Client: The target is an Inovirus Gp2 family protein from Gammaproteobacteria.

Target sequence: MGNNKGKLINTFQGMRVQTGHGELDEKYLIKIDETIKLALNAYPRTSAMRVDLRYPEGYTVVENNHISKFIASFKAIIRADLNKKKRGKSTPRFIWVKEQDSSNHPHYHIVVFLNGNVYSHLGYFTAKEGNTAARIRQAWASALGVHIIDIDGAVYYPDHATYTLNKTDSNYKAQYDDLFYRLSYFAKKATKRYGNGSRNFDYSRK

Starting binder: DRAREAELARKFAEYNELYREYERQFYELRDAAGGVGSPEFKRNAGPLYEMARRLLQLLREINALMAQ

In silico complex, binder last:
């Protein structure tokens, strides 16, 4: 536990970063910053939604490509939703980190970036708009090849899961810094291990 | 191209309609059974599982078209 006694960075380019989880990898912080900017360049009002993806109890066939399948399925589901809505565009963008805890199965921390004029919040289990949480569950169930009834408990929405960034808001800098602080956790060195060539961190490049 | 986008649009509509019906039946059964974990829910969830299977297949088809 007292494993980071030396100098820990607590800012990156003037932005606060998390320090309570050990040393951060500055190369990942750069990619996080670049990806937030990529999303904002596409959609000046951007929603960033934090989600944790885990495996259902009893699921034993863990594959490295499950996160890629999730991303593909989520893009498909968003395309279907936009077709139904007949409005707007929202190319989803992502940053994710894979972590292995003592439980013998990995989990993913992910942030999804969406057009904030179309998707402004995760929503709860209401029957109306704001069902982005449901779309995330559909995508993860699809990725794992399980029925959506059985995905409950494998998708977790942390507290304060949604951030809205708006380039024209007078509070834009604070919004950006708050999101970057939240996402700096993804740059934590201690949980990243190269296994058999699988990625532990990735991000949208377009 | 226009043909692929037209086929995608048809599949999106099918997916949306099926999911809407799945969701309606899910909430109806959940409420009638007193929760997802109840024995009554489990005994009566067969049609929901059939729709869930179809939803998975539709997403696979959509993903394949989008990858072209």
């Amino acid at each position: 536990m007292g494993n980071n006694k030396g100098k820990l960075i607590n800012t990156f380019q003037g932005m606060r970063v998390q320090t309570g989880h050990g040393e951060l990898d500055e190369k990942y912080l750069i990619k996080i910053d670049e990806t937030i900017k990529l999303a904002l360049n596409a959609y000046p009002r951007t929603s960033a939604m934090r989600v944790d993806l885990r495996y259902p109890e009893g699921y034993t066939v863990v594959e490295n490509n499950h996160i890629s399948k999730f991303i593909a399925s989520f893009k498909a589901i968003i395309r279907a939703d936009l077709n139904k809505k007949k409005r707007g565009k929202s190319t989803p963008r992502f940053i994710w980190v894979k972590e292995q805890d003592s439980s013998n199965h990995p989990h993913y921390h992910i942030v999804v970036f969406l057009n904030g004029n179309v998707y402004s919040h995760l929503g709860y289990f209401t029957a109306k708009e704001g069902n982005t949480a449901a779309r995330i569950r559909q995508a993860w169930a699809s990725a794992l090849g399980v029925h959506i009834i059985d995905i409950d408990g494998a998708v977790y929405y942390p507290d304060h899961a949604t951030y809205t960034l708006n380039k024209t808001d007078s509070n834009y800098k604070a919004q950006y810094d708050d999101l970057f602080y939240r996402l700096s956790y993804f740059a934590k060195k201690a949980t990243k291990r190269y296994g058999n060539g699988s990625r532990n961190f990735d991000y949208s490049r377009k | 191209d226009r043909a692929r986008e037209a086929e995608l649009a048809r599949k999106f509509a099918e997916y949306n309609e099926l999911y809407r019906e799945y969701e309606r039946q899910f909430y109806e059964l959940r409420d009638a059974a007193g929760g997802v974990g109840s024995p009554e829910f489990k005994r009566n969830a067969g049609p929901l599982y059939e729709m869930a299977r179809r939803l998975l297949q539709l997403l696979r088809e959509i993903n394949a078209l989008m990858a072209q």

Consultant: All structures and effects on binding here are computed predictions, not measurements.

Client: Take Y19M, Y22F and A52D in the binder. Its Tyr19 touches target Gln138 and Ile148, its Tyr22 meets Ile148 and Ile149, and its Ala52 meets His147. Is predicted binding preserved?

Consultant: Preserved and improved, so this variant becomes the baseline. Met19 keeps target Gln138, Phe22 keeps both isoleucines, and Asp52 hydrogen-bonds to His147 and the Ile148 backbone. Binder Tyr27 and Arg30 also reach the target's Phe125–Glu129 loop. Aspartate's new bonds plausibly help, though no substitution is isolated.

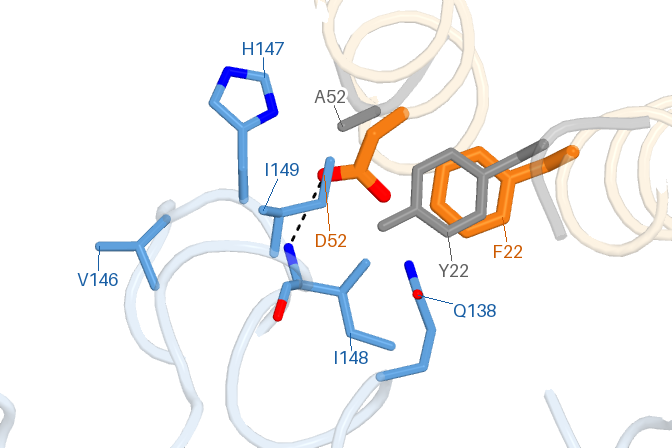
A52D and Y22F near target His147, Ile148 and Ile149, with old side chains gray, new ones orange and target residues blue. Here and below, any dashes link polar atoms that lie close in one sampled model; the discussion ignores those that don't recur across predictions.

Client: What would you anticipate from E23Y, R53S and M66P? Glu23 and Arg53 graze target Gly130 and His147 respectively; Met66 rests against Lys75 and Ala76.

Consultant: A predicted decline. Tyr23 and Ser53 make only glancing contacts, while Pro66 loses methionine's packing and may disrupt the helix end.

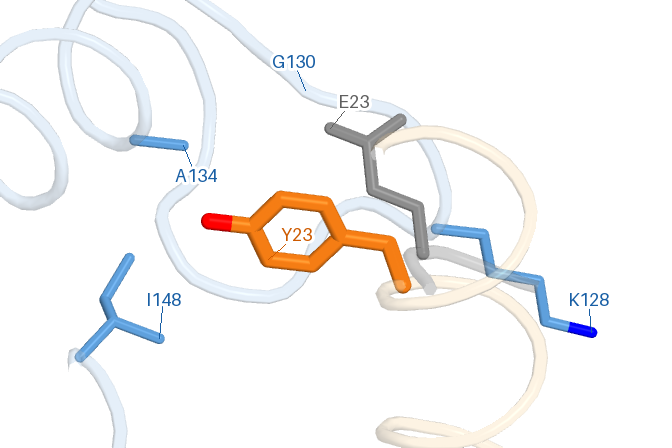
E23Y near target Lys128, Ala134 and Ile148.

Client: Next come F12R, D52E and N63E. Phe12 covers target Arg79, Ala80 and Asn83, Asp52 bonds to His147 and Ile148, and Asn63 to Ser73. True or false: predicted binding falls below the baseline.

Consultant: True, by far, and no reliable arrangement emerges. Repulsion between binder Arg12 and target Arg79 is one possible cause.

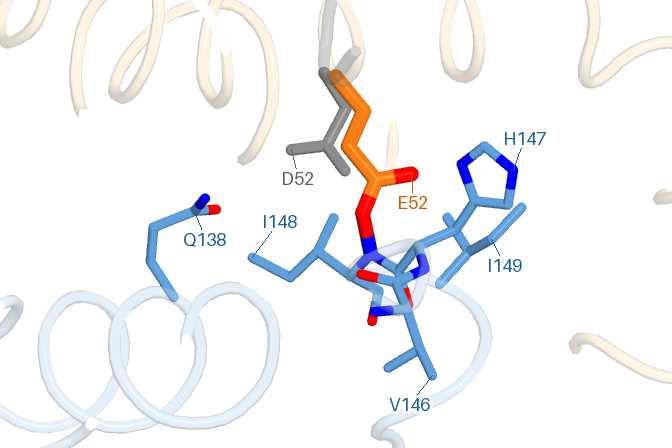
D52E near target His147 and Ile148.

Client: Is binding preserved with F22L, R30Y and N63Y? Phe22 touches target Ile148 and Ile149, Arg30 bonds to the Phe125 and Ala127 backbones, and Asn63 meets Ala72 and Ser73.

Consultant: No, it's predicted to fall sharply. Leu22 and Tyr30 lack lasting contacts, and Tyr63 keeps only target Ala72. Leucine may be too short to reach the isoleucines.

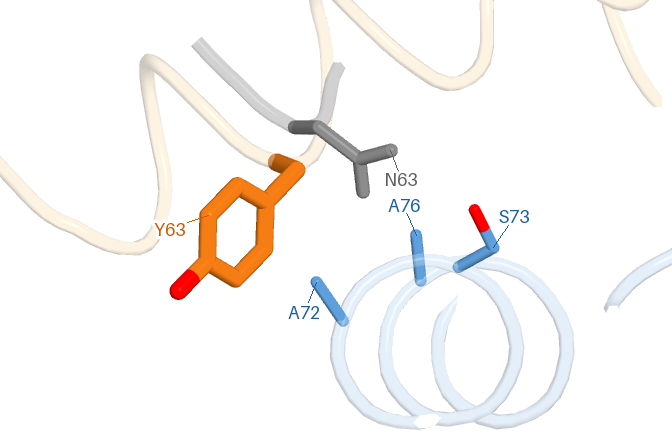
N63Y near target Ala72, Ser73 and Ala76.

Client: What about R30Q, D52E and R53T? Arg30 holds the target's loop backbone, while Asp52 bonds to His147 and Arg53 brushes it.

Consultant: A large predicted decline. Gln30 releases the loop, Thr53 stays marginal, and Glu52 keeps aspartate's hydrogen bonds. Its extra length might shift the binder, but the cause is unclear.

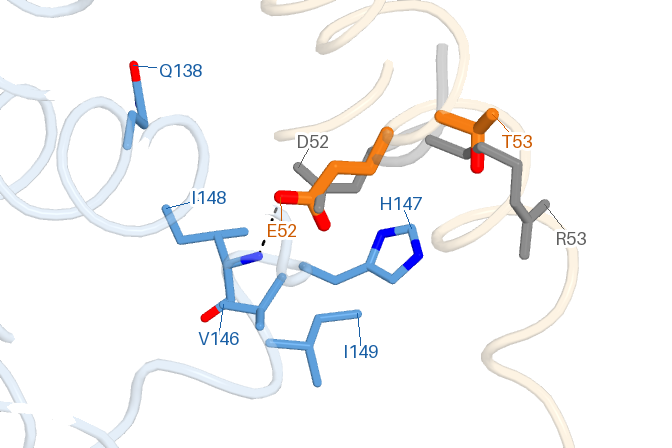
D52E and R53T near target His147 and Ile148.

Client: R30Y, Y49D and D52A replace Arg30 and Asp52 again, plus Tyr49, which lies against target His147 and Ile149 and hydrogen-bonds to Asp150. True or false: modelled binding weakens.

Consultant: True, greatly, with no dependable binding position. Asp49 gives up the ring and may repel target Asp150, while alanine's side chain cannot hydrogen-bond.

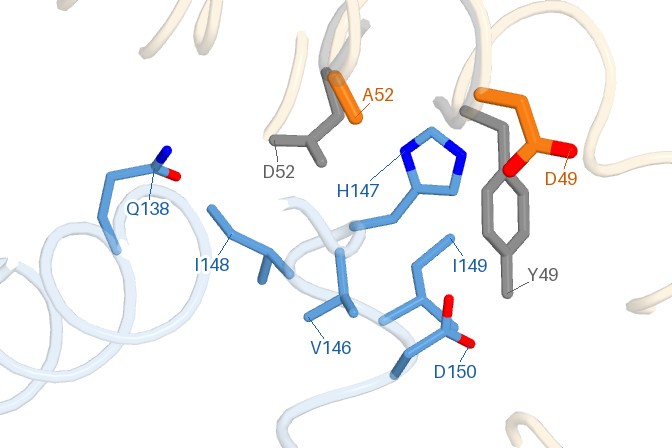
Y49D and D52A near target His147, Ile149 and Asp150.

Client: Does binding hold with M19Y, D52A and L56Q? The old residues touch target Gln138, His147 and Ser142 respectively.

Consultant: No, it's predicted to be much weaker. All three contacts persist, and Gln56 adds a bond to the target's Val146 backbone. Losing Asp52's hydrogen bonds or burying a polar glutamine may outweigh that.

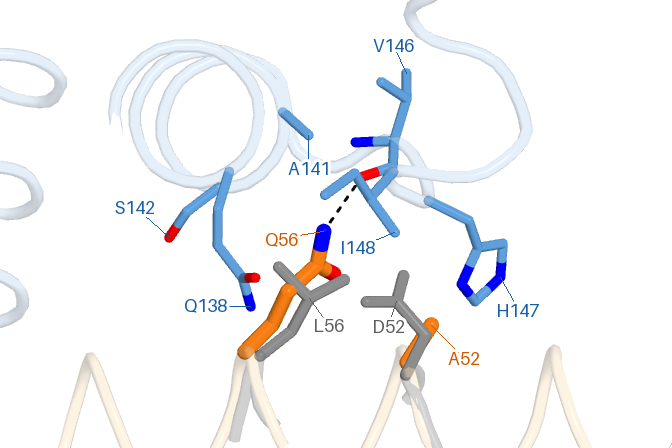
L56Q and D52A near target Ser142, Val146 and His147.

Client: What would you expect from E28A, Q57E and N63I? Glu28 and Gln57 have no stable partners; Asn63 touches target Ala72 and hydrogen-bonds to Ser73.

Consultant: A predicted improvement, and all three enter the baseline. Ile63 nestles against target Ala72 and Ser73, so nonpolar packing may suit this spot better than a hydrogen bond. Ala28 and Glu57 make no lasting contact, but could contribute through helix stability or charge.

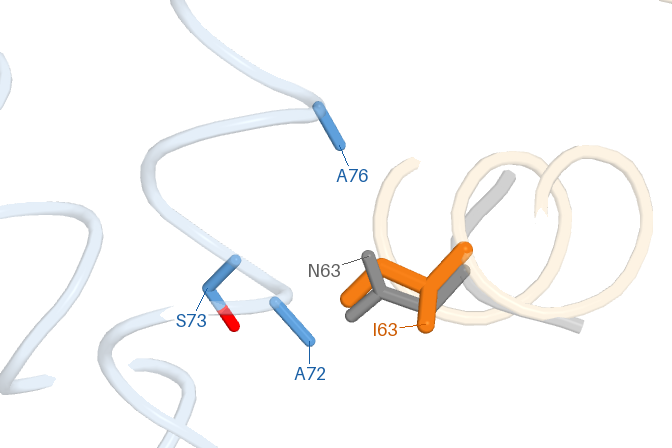
N63I near target Ala72, Ser73 and Ala76.

Client: Consider N16Y, D31E and Y49S. Asn16 bonds to the target's Ala80 backbone, Asp31 forms a salt bridge with Lys128, and Tyr49 covers His147, Ile149 and Asp150. True or false: predicted binding drops.

Consultant: True, steeply. Glu31 keeps the bridge, but Tyr16 meets target Asp81 and Lys84 without the backbone bond, and little Ser49 hardly reaches anything. Either loss could matter.

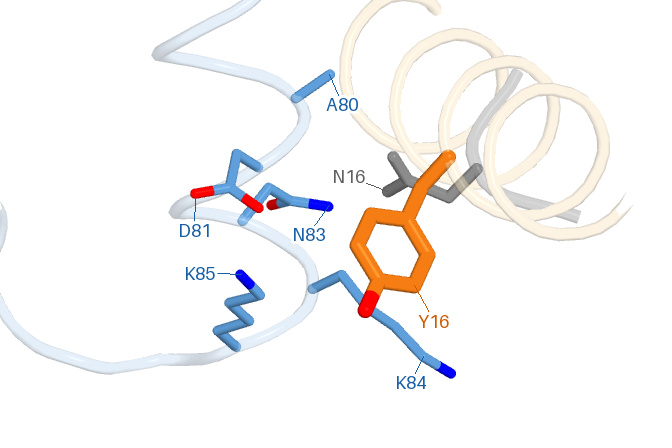
N16Y near target Ala80, Asp81 and Lys84.

Client: Is binding preserved with E23S, R30Y and R53S? Glu23 and Arg53 only skim the target, whereas Arg30 bonds to its Phe125 and Ala127 backbones.

Consultant: Yes, essentially preserved in the prediction; the baseline stays. Tyr30 lets go, and binder Tyr27 and Asp31 lose target Glu129 and Lys128. However, binder Ser23 and Met19 now touch Glu129, and binder Phe26 touches Lys128. The loop contacts therefore seem replaceable.

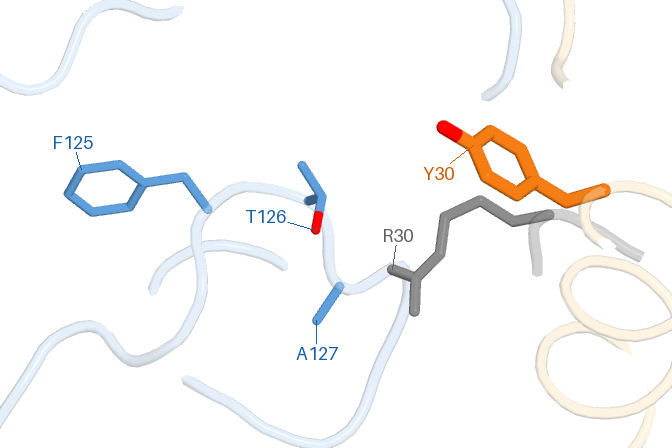
R30Y near target Phe125, Thr126 and Ala127.

Client: What do you anticipate for Y15M, Y27F and D52G? Tyr15 touches target Ala80, Tyr27 meets Lys128 and Glu129, and Asp52 holds His147 and Ile148.

Consultant: A large predicted decline, leaving the binder's placement uncertain. Glycine removes the aspartate's bonding group and may loosen the helix, though either tyrosine could also matter.

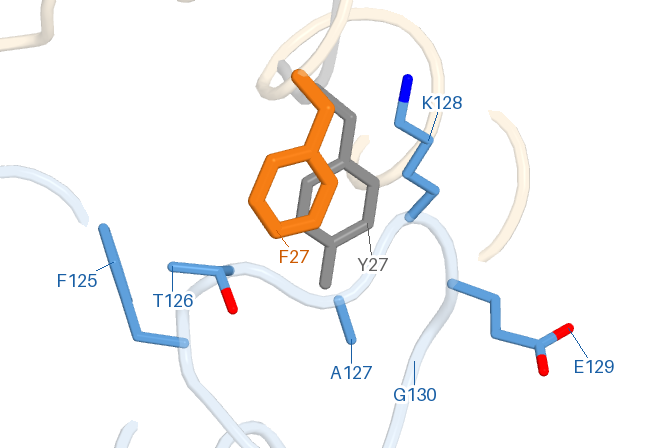
Y27F, laid onto the earlier design's pose, near target Lys128 and Glu129.

Client: R30Y, D31N and L59D alter two loop contacts and Leu59, which rests on target Ile77. True or false: the variant is expected to bind less well.

Consultant: True, far less well. Tyr30 and Asn31 disengage, while Asp59 trades target Ile77 for hydrogen bonds to Ser73 and Ser142. These probably cannot repay the cost of burying a charge.

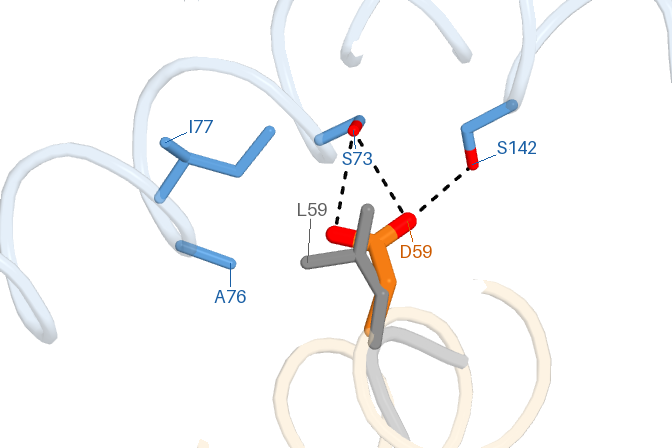
L59D near target Ser73, Ile77 and Ser142.

Client: Is binding maintained with F12S, R30S and Y49A? The old residues sit against the target's Arg79 helix, Phe125 loop and His147–Asp150 stretch respectively.

Consultant: No, predicted binding is greatly reduced. Ser12 loses target Arg79, Ser30 detaches, and Ala49 merely grazes His147. Removing two rings likely sacrifices too much packing.

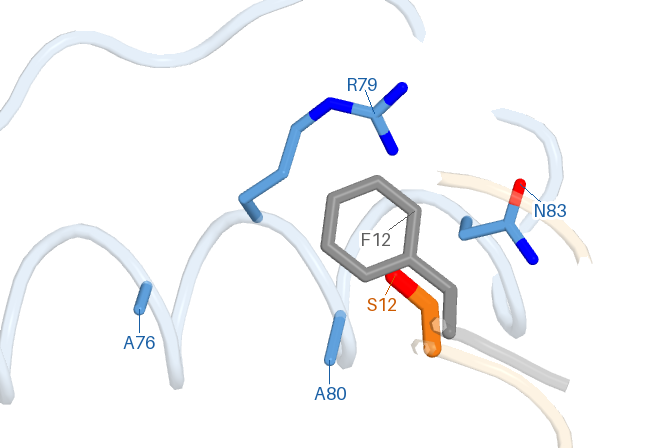
F12S near target Arg79, Ala80 and Asn83.

Client: How would Y15F, E23A and M66F fare? Tyr15 touches target Ala80, Glu23 brushes Gly130, and Met66 spans Lys75, Ala76 and Arg79.

Consultant: Much worse, by prediction. Phe15 shifts to target Ile77, Ala23 grazes Ala127, and Phe66 loses Lys75. Binder Glu5 also loses its salt bridge to target Arg79. A rigid ring may fit less well than flexible methionine, but the contacts don't clearly explain so large a drop.

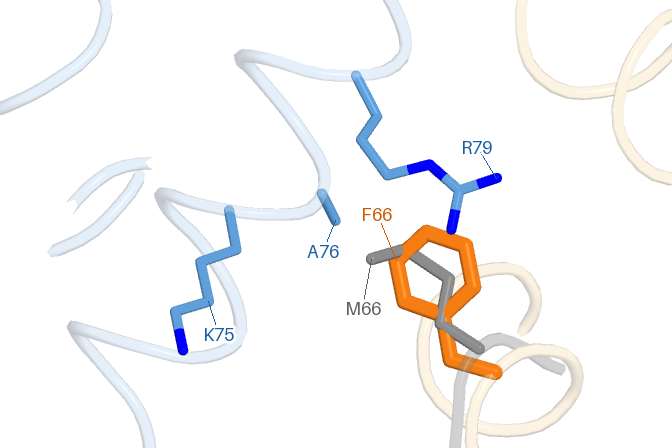
M66F near target Lys75, Ala76 and Arg79.

Client: Now F12H, Y27E and M66Q. Phe12 and Met66 both touch target Arg79, and Tyr27 meets Lys128 and Glu129. True or false: computed binding weakens.

Consultant: True, markedly. His12 loses target Asn83, Gln66 loses Lys75, and Glu27 only brushes Asn131, perhaps repelled by Glu129. More polar side chains probably pack less favorably here.

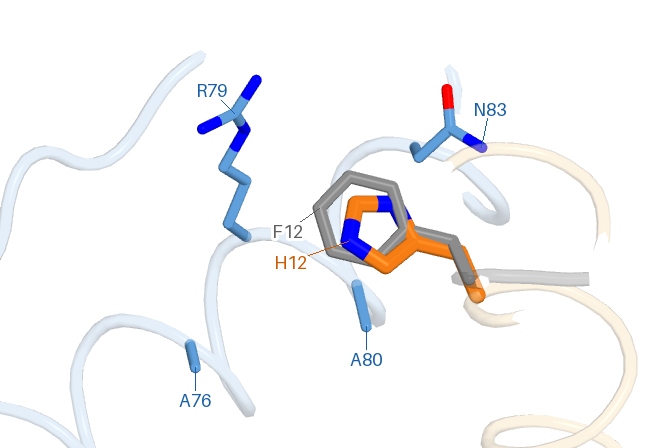
F12H near target Arg79, Ala80 and Asn83.

Client: Is binding preserved with F12R, M19F and Y49E? Phe12 lies against target Arg79, Met19 now only skims Gln138, and Tyr49 bonds to Asp150.

Consultant: No, it's predicted to be far weaker, without a trustworthy docked structure. Like charges may be responsible: Arg12 would face target Arg79, and Glu49 target Asp150.

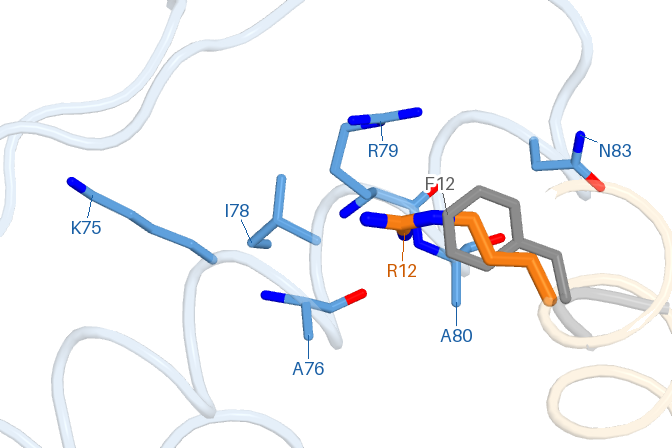
F12R, laid onto the earlier design's pose, near target Arg79 and Ala80.

Client: What would follow from F12I, F22V and I63W? Phe12 covers target Arg79, Ala80 and Asn83, Phe22 touches Ile148, and Ile63 meets Ala72 and Ser73.

Consultant: A steep predicted decline. Ile12 and Trp63 keep those partners, with Trp63 adding target Lys69, but Val22 loses contact. As with leucine there, insufficient reach is a plausible cause.

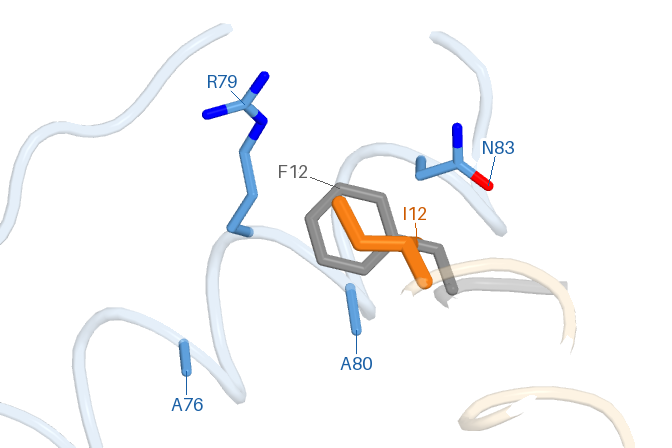
F12I near target Arg79, Ala80 and Asn83.

Client: N16H, R30Y and Y49I replace residues bonded to target Ala80, the Phe125 loop and Asp150 respectively. True or false: predicted binding suffers.

Consultant: True, severely. His16 keeps only target Lys84, Ile49 only His147, and Tyr30 nothing steady. Since R30Y is tolerated in another combination, positions 16 and 49 are the likelier causes.

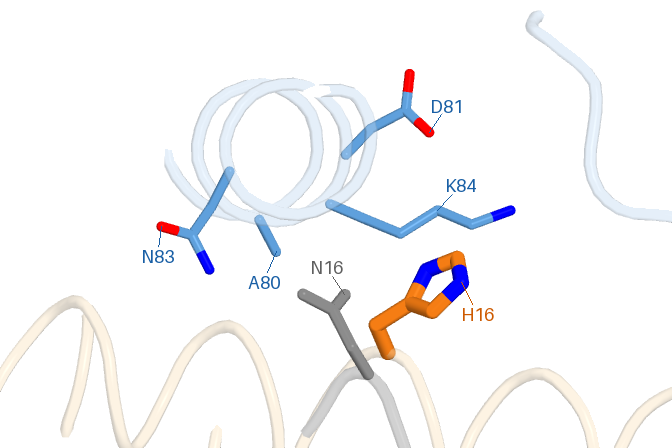
N16H near target Ala80 and Lys84.

Client: Which design is best overall?

Consultant: The one carrying Y19M, Y22F, E28A, A52D, Q57E and N63I. It is predicted to bind far better than the start, with a confidently modelled interface.

Its sequence: DRAREAELARKFAEYNELMREFERQFYALRDAAGGVGSPEFKRNAGPLYEMDRRLLELLREIIALMAQ

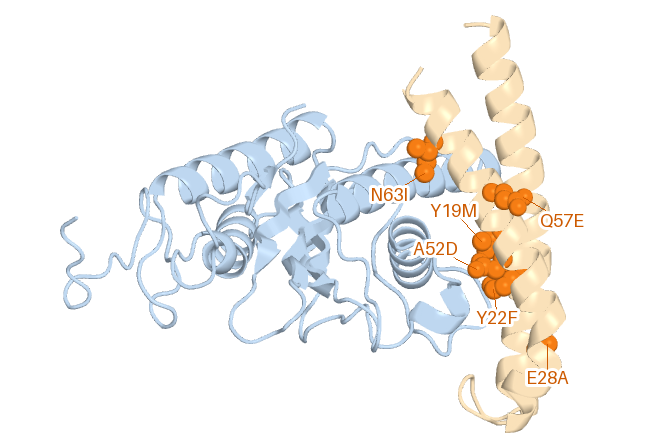
The final complex, with the target pale blue, the binder pale orange and side chains that differ from the start as orange spheres.

Client: What does this target want from a binder?

Consultant: Substitutions come in groups here, so individual preferences are inferences. Along the target's Ala72–Lys84 helix, the predictions favor nonpolar packing from binder Phe12, Leu59, Ile62, Ile63 and Met66, alongside Tyr15 and a backbone hydrogen bond from Asn16.

At target His147–Asp150, they favor aromatic rings at binder positions 22 and 49, with tyrosine's hydrogen bond at 49, and a short hydrogen-bond acceptor, aspartate, at 52. Binder Tyr27, Arg30 and Asp31 engage the target's Phe125–Glu129 loop, although other contacts there may serve equally well.

The predictions disfavor shrinking those rings, replacing Asp52, putting a charge at 59 or proline at 66, and placing like charges opposite target Arg79 or Asp150.